Shaping a nanobody against an HPr phosphocarrier protein

The surface covered by this nanobody was a mostly helical patch, edged by loops, on an HPr family phosphocarrier protein from Evansella. Every structure and outcome described here was computed by a model that predicts and scores interfaces, and none was confirmed by experiment.

Target sequence: MKEKTIIIPEPGLHPEAVSNLVQLAGTYVSSLTISYHGKTVDLKSILGVLSLGIPAGTEIKIIADGEDETDALENIADYFNKQKSA

Starting nanobody, numbered sequentially rather than by an antibody scheme: EVQLVESGGGLVQAGGSLRLSCAASGSGSSWLNEGWYRQAPGKQRVVVASILDFGFIVYSNSVKGRFTISRDNAKNTVYLQMNSLKPEDTAVYYCWLGDVFDEFYWGQGTQVTVSS

Here is the predicted structure of the unmutated complex.
Amino acid sequence: MKEKTIIIPEPGLHPEAVSNLVQLAGTYVSSLTISYHGKTVDLKSILGVLSLGIPAGTEIKIIADGEDETDALENIADYFNKQKSA
Amino acid sequence: EVQLVESGGGLVQAGGSLRLSCAASGSGSSWLNEGWYRQAPGKQRVVVASILDFGFIVYSNSVKGRFTISRDNAKNTVYLQMNSLKPEDTAVYYCWLGDVFDEFYWGQGTQVTVSS
Repeated sequence: MKEKTIIIPEPGLHPEAVSNLVQLAGTYVSSLTISYHGKTVDLKSILGVLSLGIPAGTEIKIIADGEDETDALENIADYFNKQKSA
Repeated sequence: EVQLVESGGGLVQAGGSLRLSCAASGSGSSWLNEGWYRQAPGKQRVVVASILDFGFIVYSNSVKGRFTISRDNAKNTVYLQMNSLKPEDTAVYYCWLGDVFDEFYWGQGTQVTVSS
């Protein structure tokens, strides 16, 4: 099990960004959860992630547990970094 | 129905190169997520490289800088160029096409064996 803290870039986790994030998360065999203000939801659930309503600039935690947990955390972080370079 | 045919596997020495091909045929050839997974003995099938339909390309950290995924739309074929191969790359490699929310299509798998 590993975890990583991420700052959500502009413009935040709007529905298209959530859809893309959930598709990325779905490629990994590891379980993936997102934690925000004491709430945790399955990162592979589009409705779950949307329900968090996370604004840009917010600190969140991604928790990965599985055979590809390190790859999952690093590639998800890279996905968010690419959003910053808009 | 979509059919996937993998080719290009085999036995190679460490440091060598292989190029895997995955030809897709059948109905439903519209743009989807695609990629390569591998399964080493006693392990789960894990992603090696993917092209997602929003243009994001994924590589496992263990293959970054050594493997390159590409797509030839005219041939409806996905490639995996594998350079600087290591014994730990030994696995059955599976081509994958689909949507993570819907049905996946898998190839039969091609064996890659890297000797030290």

The patch spanned target residues from Asn20 to Val29 and from Glu67 to Lys82. The binder's CDR2 loop lay over target Leu24 and Tyr79, CDR1 and CDR3 reached Gln23, and the framework met Thr27, Tyr28 and an acidic stretch from Glu67 to Glu74. Each step changed the parent sequence, meaning the best binder so far, and was carried forward only if it ranked higher.

The first change, N33S in CDR1, ranked lower than the parent sequence. Binder Asn33 had hydrogen-bonded to target Gln23, and the variant could not be placed reliably on the target. Serine may have been too short to keep that bond.

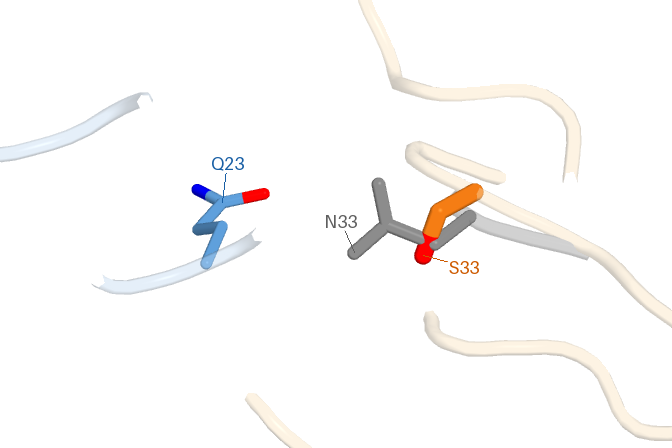
N33S is overlaid on the parent pose beside target Gln23, with the old side chain gray, the new one orange and the target blue. These views use one predicted model apiece and draw its polar contacts as dashes; some don't hold up in repeat predictions, and the text doesn't count them.

The combination G28I, E34I, F54S and V100A ranked far lower. Binder Phe54 had rested against target Asn20, Gln23 and Tyr79, and binder Val100 against Gln23, while the CDR1 positions had no stable contact. No dependable pose emerged, and losing the ring was only one possible cause.

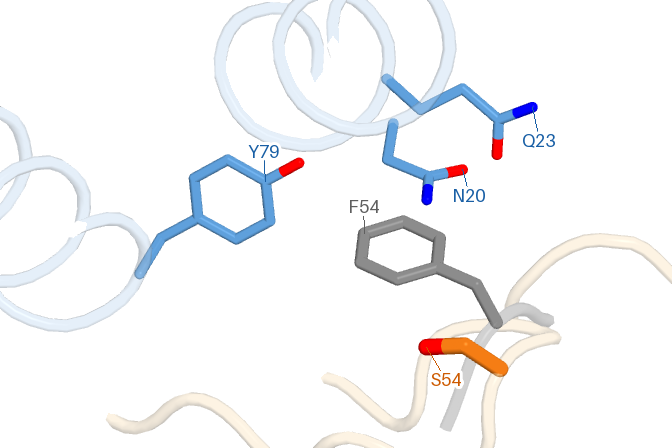
F54S is overlaid on the parent pose near target Asn20, Gln23 and Tyr79.

N33T was far inferior by the score, and its placement was uncertain. Threonine, like serine, offers a short hydroxyl side chain, so both results suggested that the reach and geometry of the asparagine amide suited target Gln23.

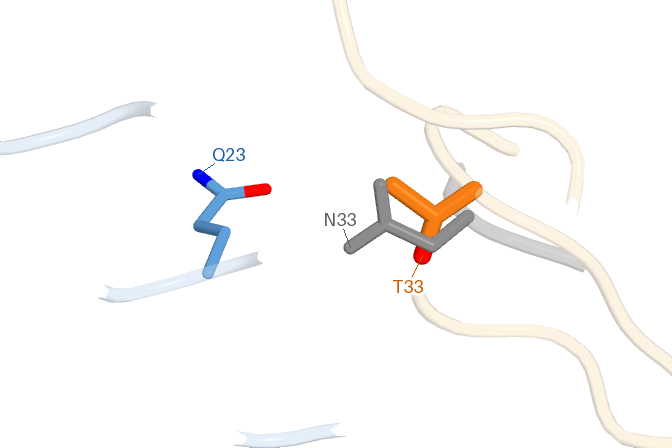
N33T is overlaid on the parent pose beside target Gln23.

Together, D53R, F54G, F56V and V100I ranked far lower. Binder Asp53 had grazed target Gln23, and binder Phe56 had lain against target Leu24, Tyr79 and Lys82. Removing both CDR2 rings plausibly cost buried surface, but the pose was unreliable and no single change could be blamed.

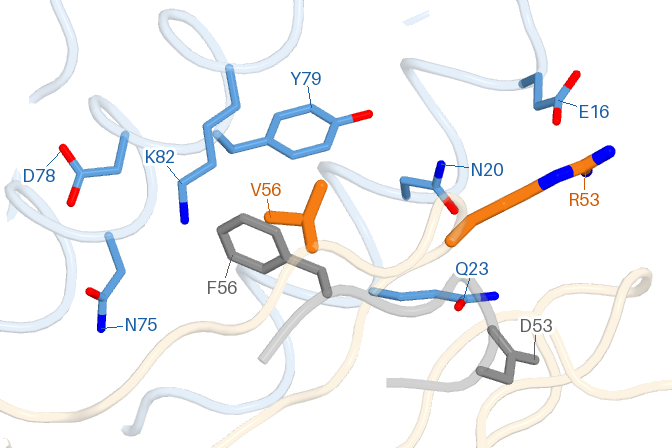
F56V and D53R appear with target Glu16, Asn20, Gln23, Asn75, Asp78, Tyr79 and Lys82.

On its own, F54K ranked lower and gave no trustworthy pose. A flexible, charged lysine was probably a poor substitute for the flat ring that had covered target Asn20, Gln23 and Tyr79.

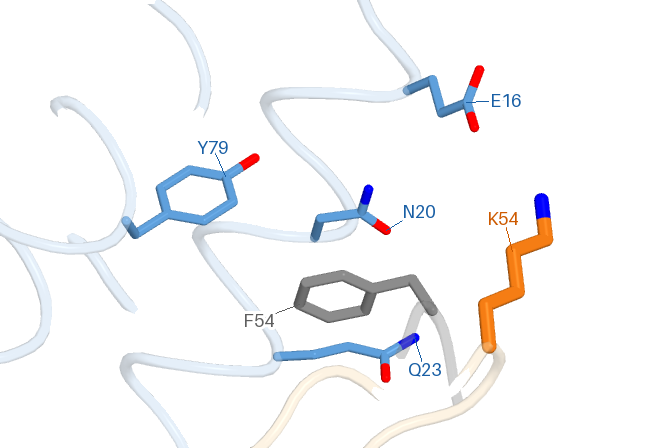
F54K is overlaid on the parent pose near target Glu16, Asn20, Gln23 and Tyr79.

The step combining L32N, F54N, V58I and V100A was far inferior by the score. Binder Leu32 had made no lasting contact, and binder Val58 had only brushed target Leu24, Tyr28 and Asn75. The loss of binder Phe54 was again a suspect, although the variant's contacts could not be established.

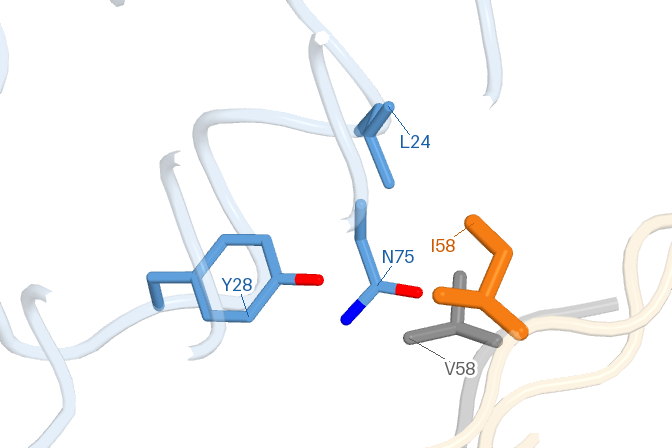
V58I is overlaid on the parent pose near target Leu24, Tyr28 and Asn75.

F104D, in CDR3, ranked higher and entered the parent sequence. Neither side chain touched the target consistently, and binder Val46 lost its contact with target Asp68. The contacts did not explain the gain.

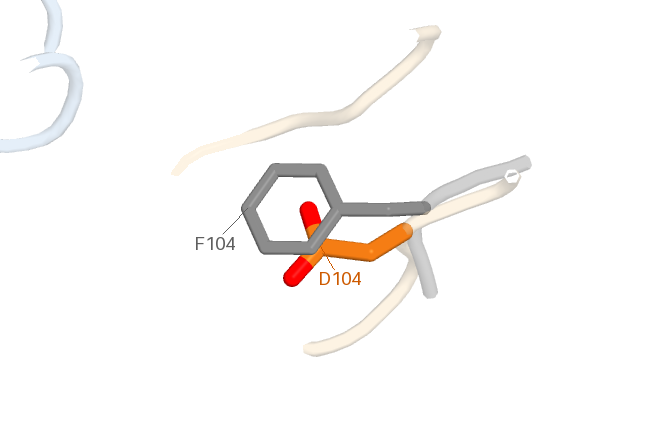
F104D is shown with no target residue close enough to draw.

V58S, in CDR2, was superior by the score and was also kept. The valine had leaned on target Tyr28, whereas the serine lay against target Asn75, and binder Asn61 stopped packing against target Asp71. A polar side chain may have been a better neighbor for the Asn75 amide.

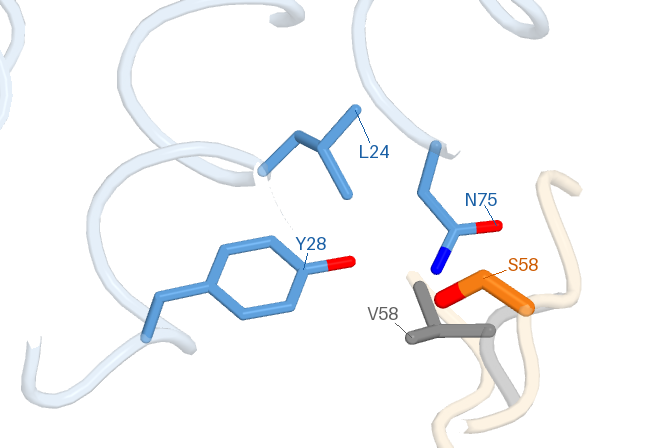
V58S appears with target Leu24, Tyr28 and Asn75.

S58Q ranked about level with the parent sequence, so serine stayed. The glutamine kept contact with target Asn75, lay against Tyr28 and hydrogen-bonded to Thr27 and Tyr28. The cost of ordering and desolvating a longer side chain may have offset those bonds.

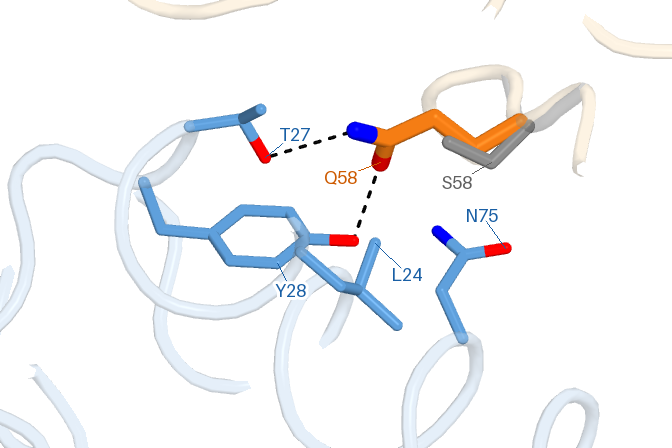
S58Q appears with target Leu24, Thr27, Tyr28 and Asn75.

With L52A, D53K, S58N and Y59N, the design ranked far lower. In the parent sequence, Leu52 had covered target Leu24, Asp53 had hydrogen-bonded to target Gln23, and Ser58 and the Tyr59 backbone had engaged target Asn75. Altering this much of CDR2 left no credible pose and no way to separate the effects.

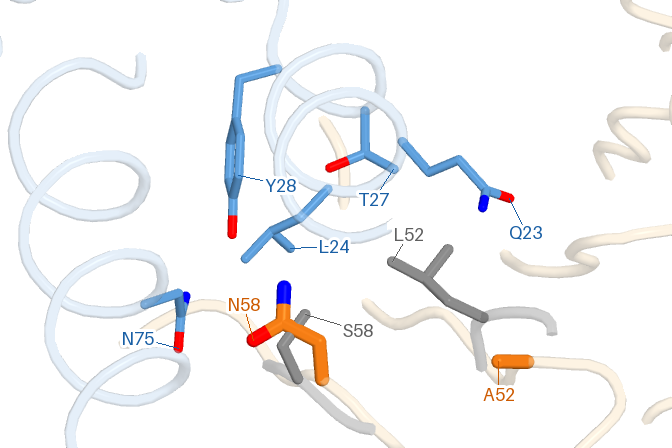
S58N and L52A are overlaid on the parent pose near target Gln23, Leu24, Thr27, Tyr28 and Asn75.

F56A alone was far inferior by the score. The phenylalanine had spanned target Leu24, Asp78, Tyr79 and Lys82, while alanine held no stable contact. A methyl group was apparently too small to cover the nonpolar surface offered by the leucine, the tyrosine ring and the lysine stem.

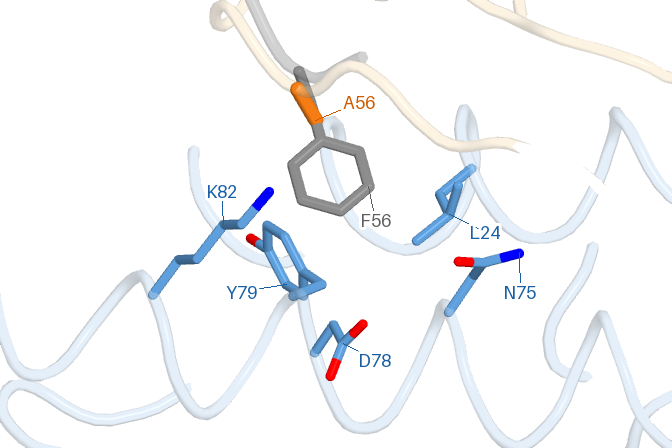
F56A appears with target Leu24, Asn75, Asp78, Tyr79 and Lys82.

The CDR2 changes F54I, F56Y, I57L and Y59F ranked lower as a group. Binder Ile54 kept target Asn20 but lost Tyr79, while binder Tyr56 added hydrogen bonds to target Asp78 and the backbone of Asn75 and Tyr79. Binder Leu57 made no regular contact, and Phe59 kept the backbone bond to target Asn75. The new bonds may not have made up for reduced packing at position 54.

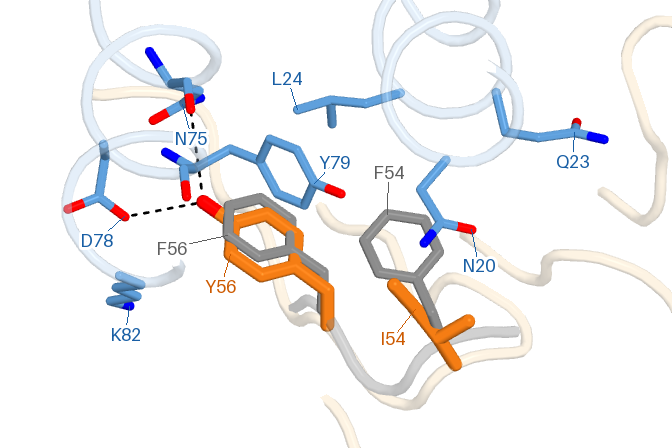
F56Y and F54I appear with target Asn20, Gln23, Leu24, Asn75, Asp78, Tyr79 and Lys82.

S29A, L32N, G98R and E103R together ranked higher, and all joined the parent sequence. Of these CDR1 and CDR3 residues, only Arg98 reached the target, lightly touching Gly26. Elsewhere, binder Phe54 regained contact with target Gln23. Added positive charge might have suited the acidic target, but no change was tested alone.

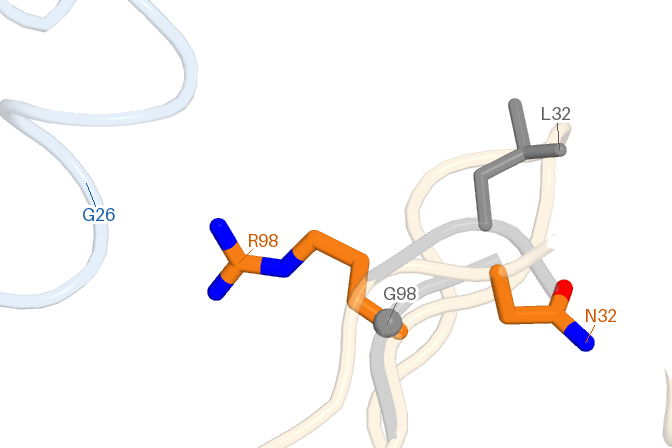
G98R and L32N appear with target Gly26.

W31I left the ranking essentially unchanged and was not kept. Neither residue at this CDR1 position engaged the target steadily, which probably explained why the large ring was dispensable.

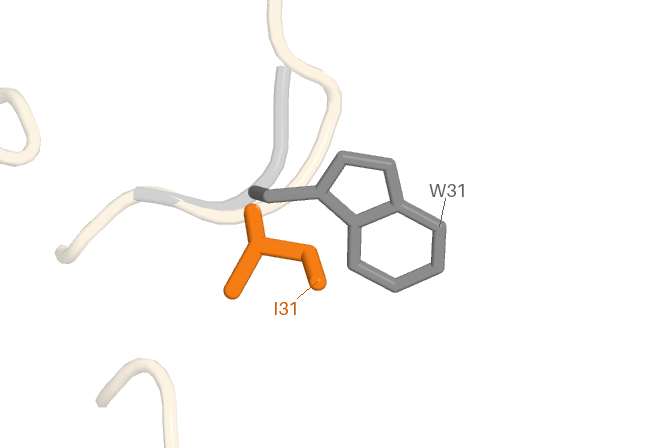
W31I is shown with no target residue near enough to draw.

Next door, S30G also ranked about level, and the parent sequence stood. Neither serine nor glycine made a persistent contact with the target.

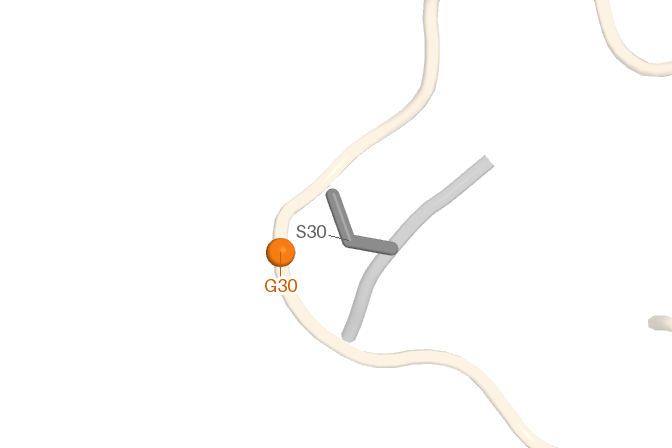
S30G is shown with no target residue within drawing range.

F56L was comparable by the score and was not adopted. Leucine kept target Leu24 but gave up Tyr79 and Lys82. Among other shifts, binder Phe54 lost target Tyr79, binder Leu52 reached target Gln23, and binder Lys64 hydrogen-bonded to target Asn75. Set beside alanine, leucine suggested that hydrophobic bulk mattered more here than aromaticity.

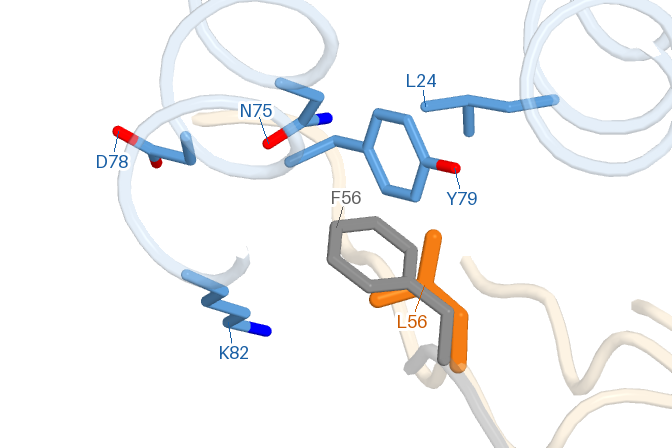
F56L appears with target Leu24, Asn75, Asp78, Tyr79 and Lys82.

S58I ranked lower. Isoleucine touched target Leu24, Thr27 and Tyr28 as well as Asn75, but the backbone hydrogen bond from binder Tyr59 to target Asn75 disappeared. As with the original valine, a branched hydrophobic residue seemed to suit this partly polar spot less well than serine or glutamine.

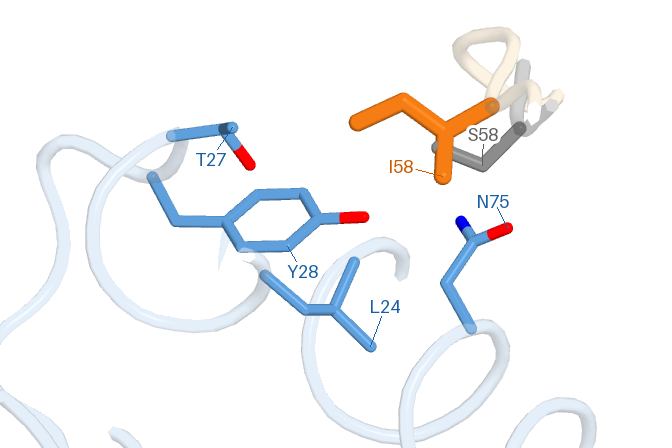
S58I appears with target Leu24, Thr27, Tyr28 and Asn75.

The set N33A, F54N, F56Y and S58V was inferior by the score. Binder Ala33 lost the hydrogen bond to target Gln23, and binder Asn54 only skimmed target Asn20. Binder Tyr56 kept target Tyr79 and Lys82 but left Leu24, which binder Val58 now touched. The result agreed with earlier single changes at positions 33, 54 and 58 without singling one out.

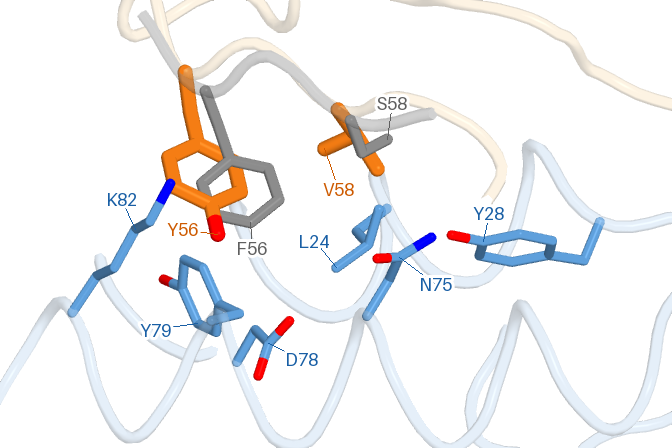
F56Y and S58V appear with target Leu24, Tyr28, Asn75, Asp78, Tyr79 and Lys82.

F56W roughly tied with the parent sequence, so phenylalanine remained. Tryptophan kept target Tyr79 and Lys82 and traded Leu24 for Asp78, consistent with a site that accepted large hydrophobic side chains of several shapes.

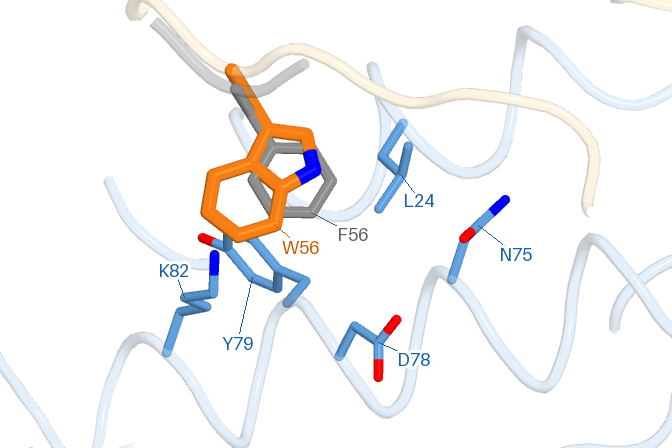
F56W appears with target Leu24, Asn75, Asp78, Tyr79 and Lys82.

The best design overall carried S29A, L32N, V58S, G98R, E103R and F104D. It ranked far higher than the starting nanobody, and its interface was predicted with confidence.

Final sequence: EVQLVESGGGLVQAGGSLRLSCAASGSGASWNNEGWYRQAPGKQRVVVASILDFGFISYSNSVKGRFTISRDNAKNTVYLQMNSLKPEDTAVYYCWLRDVFDRDYWGQGTQVTVSS

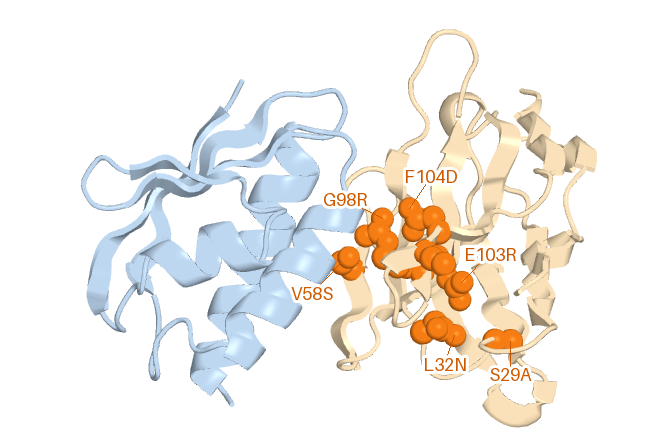
The final complex is shown with the target pale blue, the binder pale orange and the side chains that differ from the start as orange spheres.

Against this target, the predictions favored a binder with asparagine at position 33 to bond with target Gln23, phenylalanine at 54 to cover target Asn20, Gln23 and Tyr79, and a bulky hydrophobic residue at 56 near target Leu24, Tyr79 and Lys82. At 58 they favored polar serine or glutamine beside target Asn75. The best design also kept binder Leu52 on target Leu24, the binder Tyr59 backbone bond to target Asn75, and framework hydrogen bonds from Tyr37, Gln44, Ser60 and Asn61, although none of these was tested alone. Changes in CDR1 and CDR3 with little or no target contact helped too, for reasons that remained unclear.

The predictions disfavored serine or threonine at binder position 33, loss of the ring at 54, alanine at 56, and branched hydrophobic residues at 58. Extra contacts alone did not ensure a higher rank, so the favored course was to preserve the hydrophobic center of CDR2 and the hydrogen bonds around it.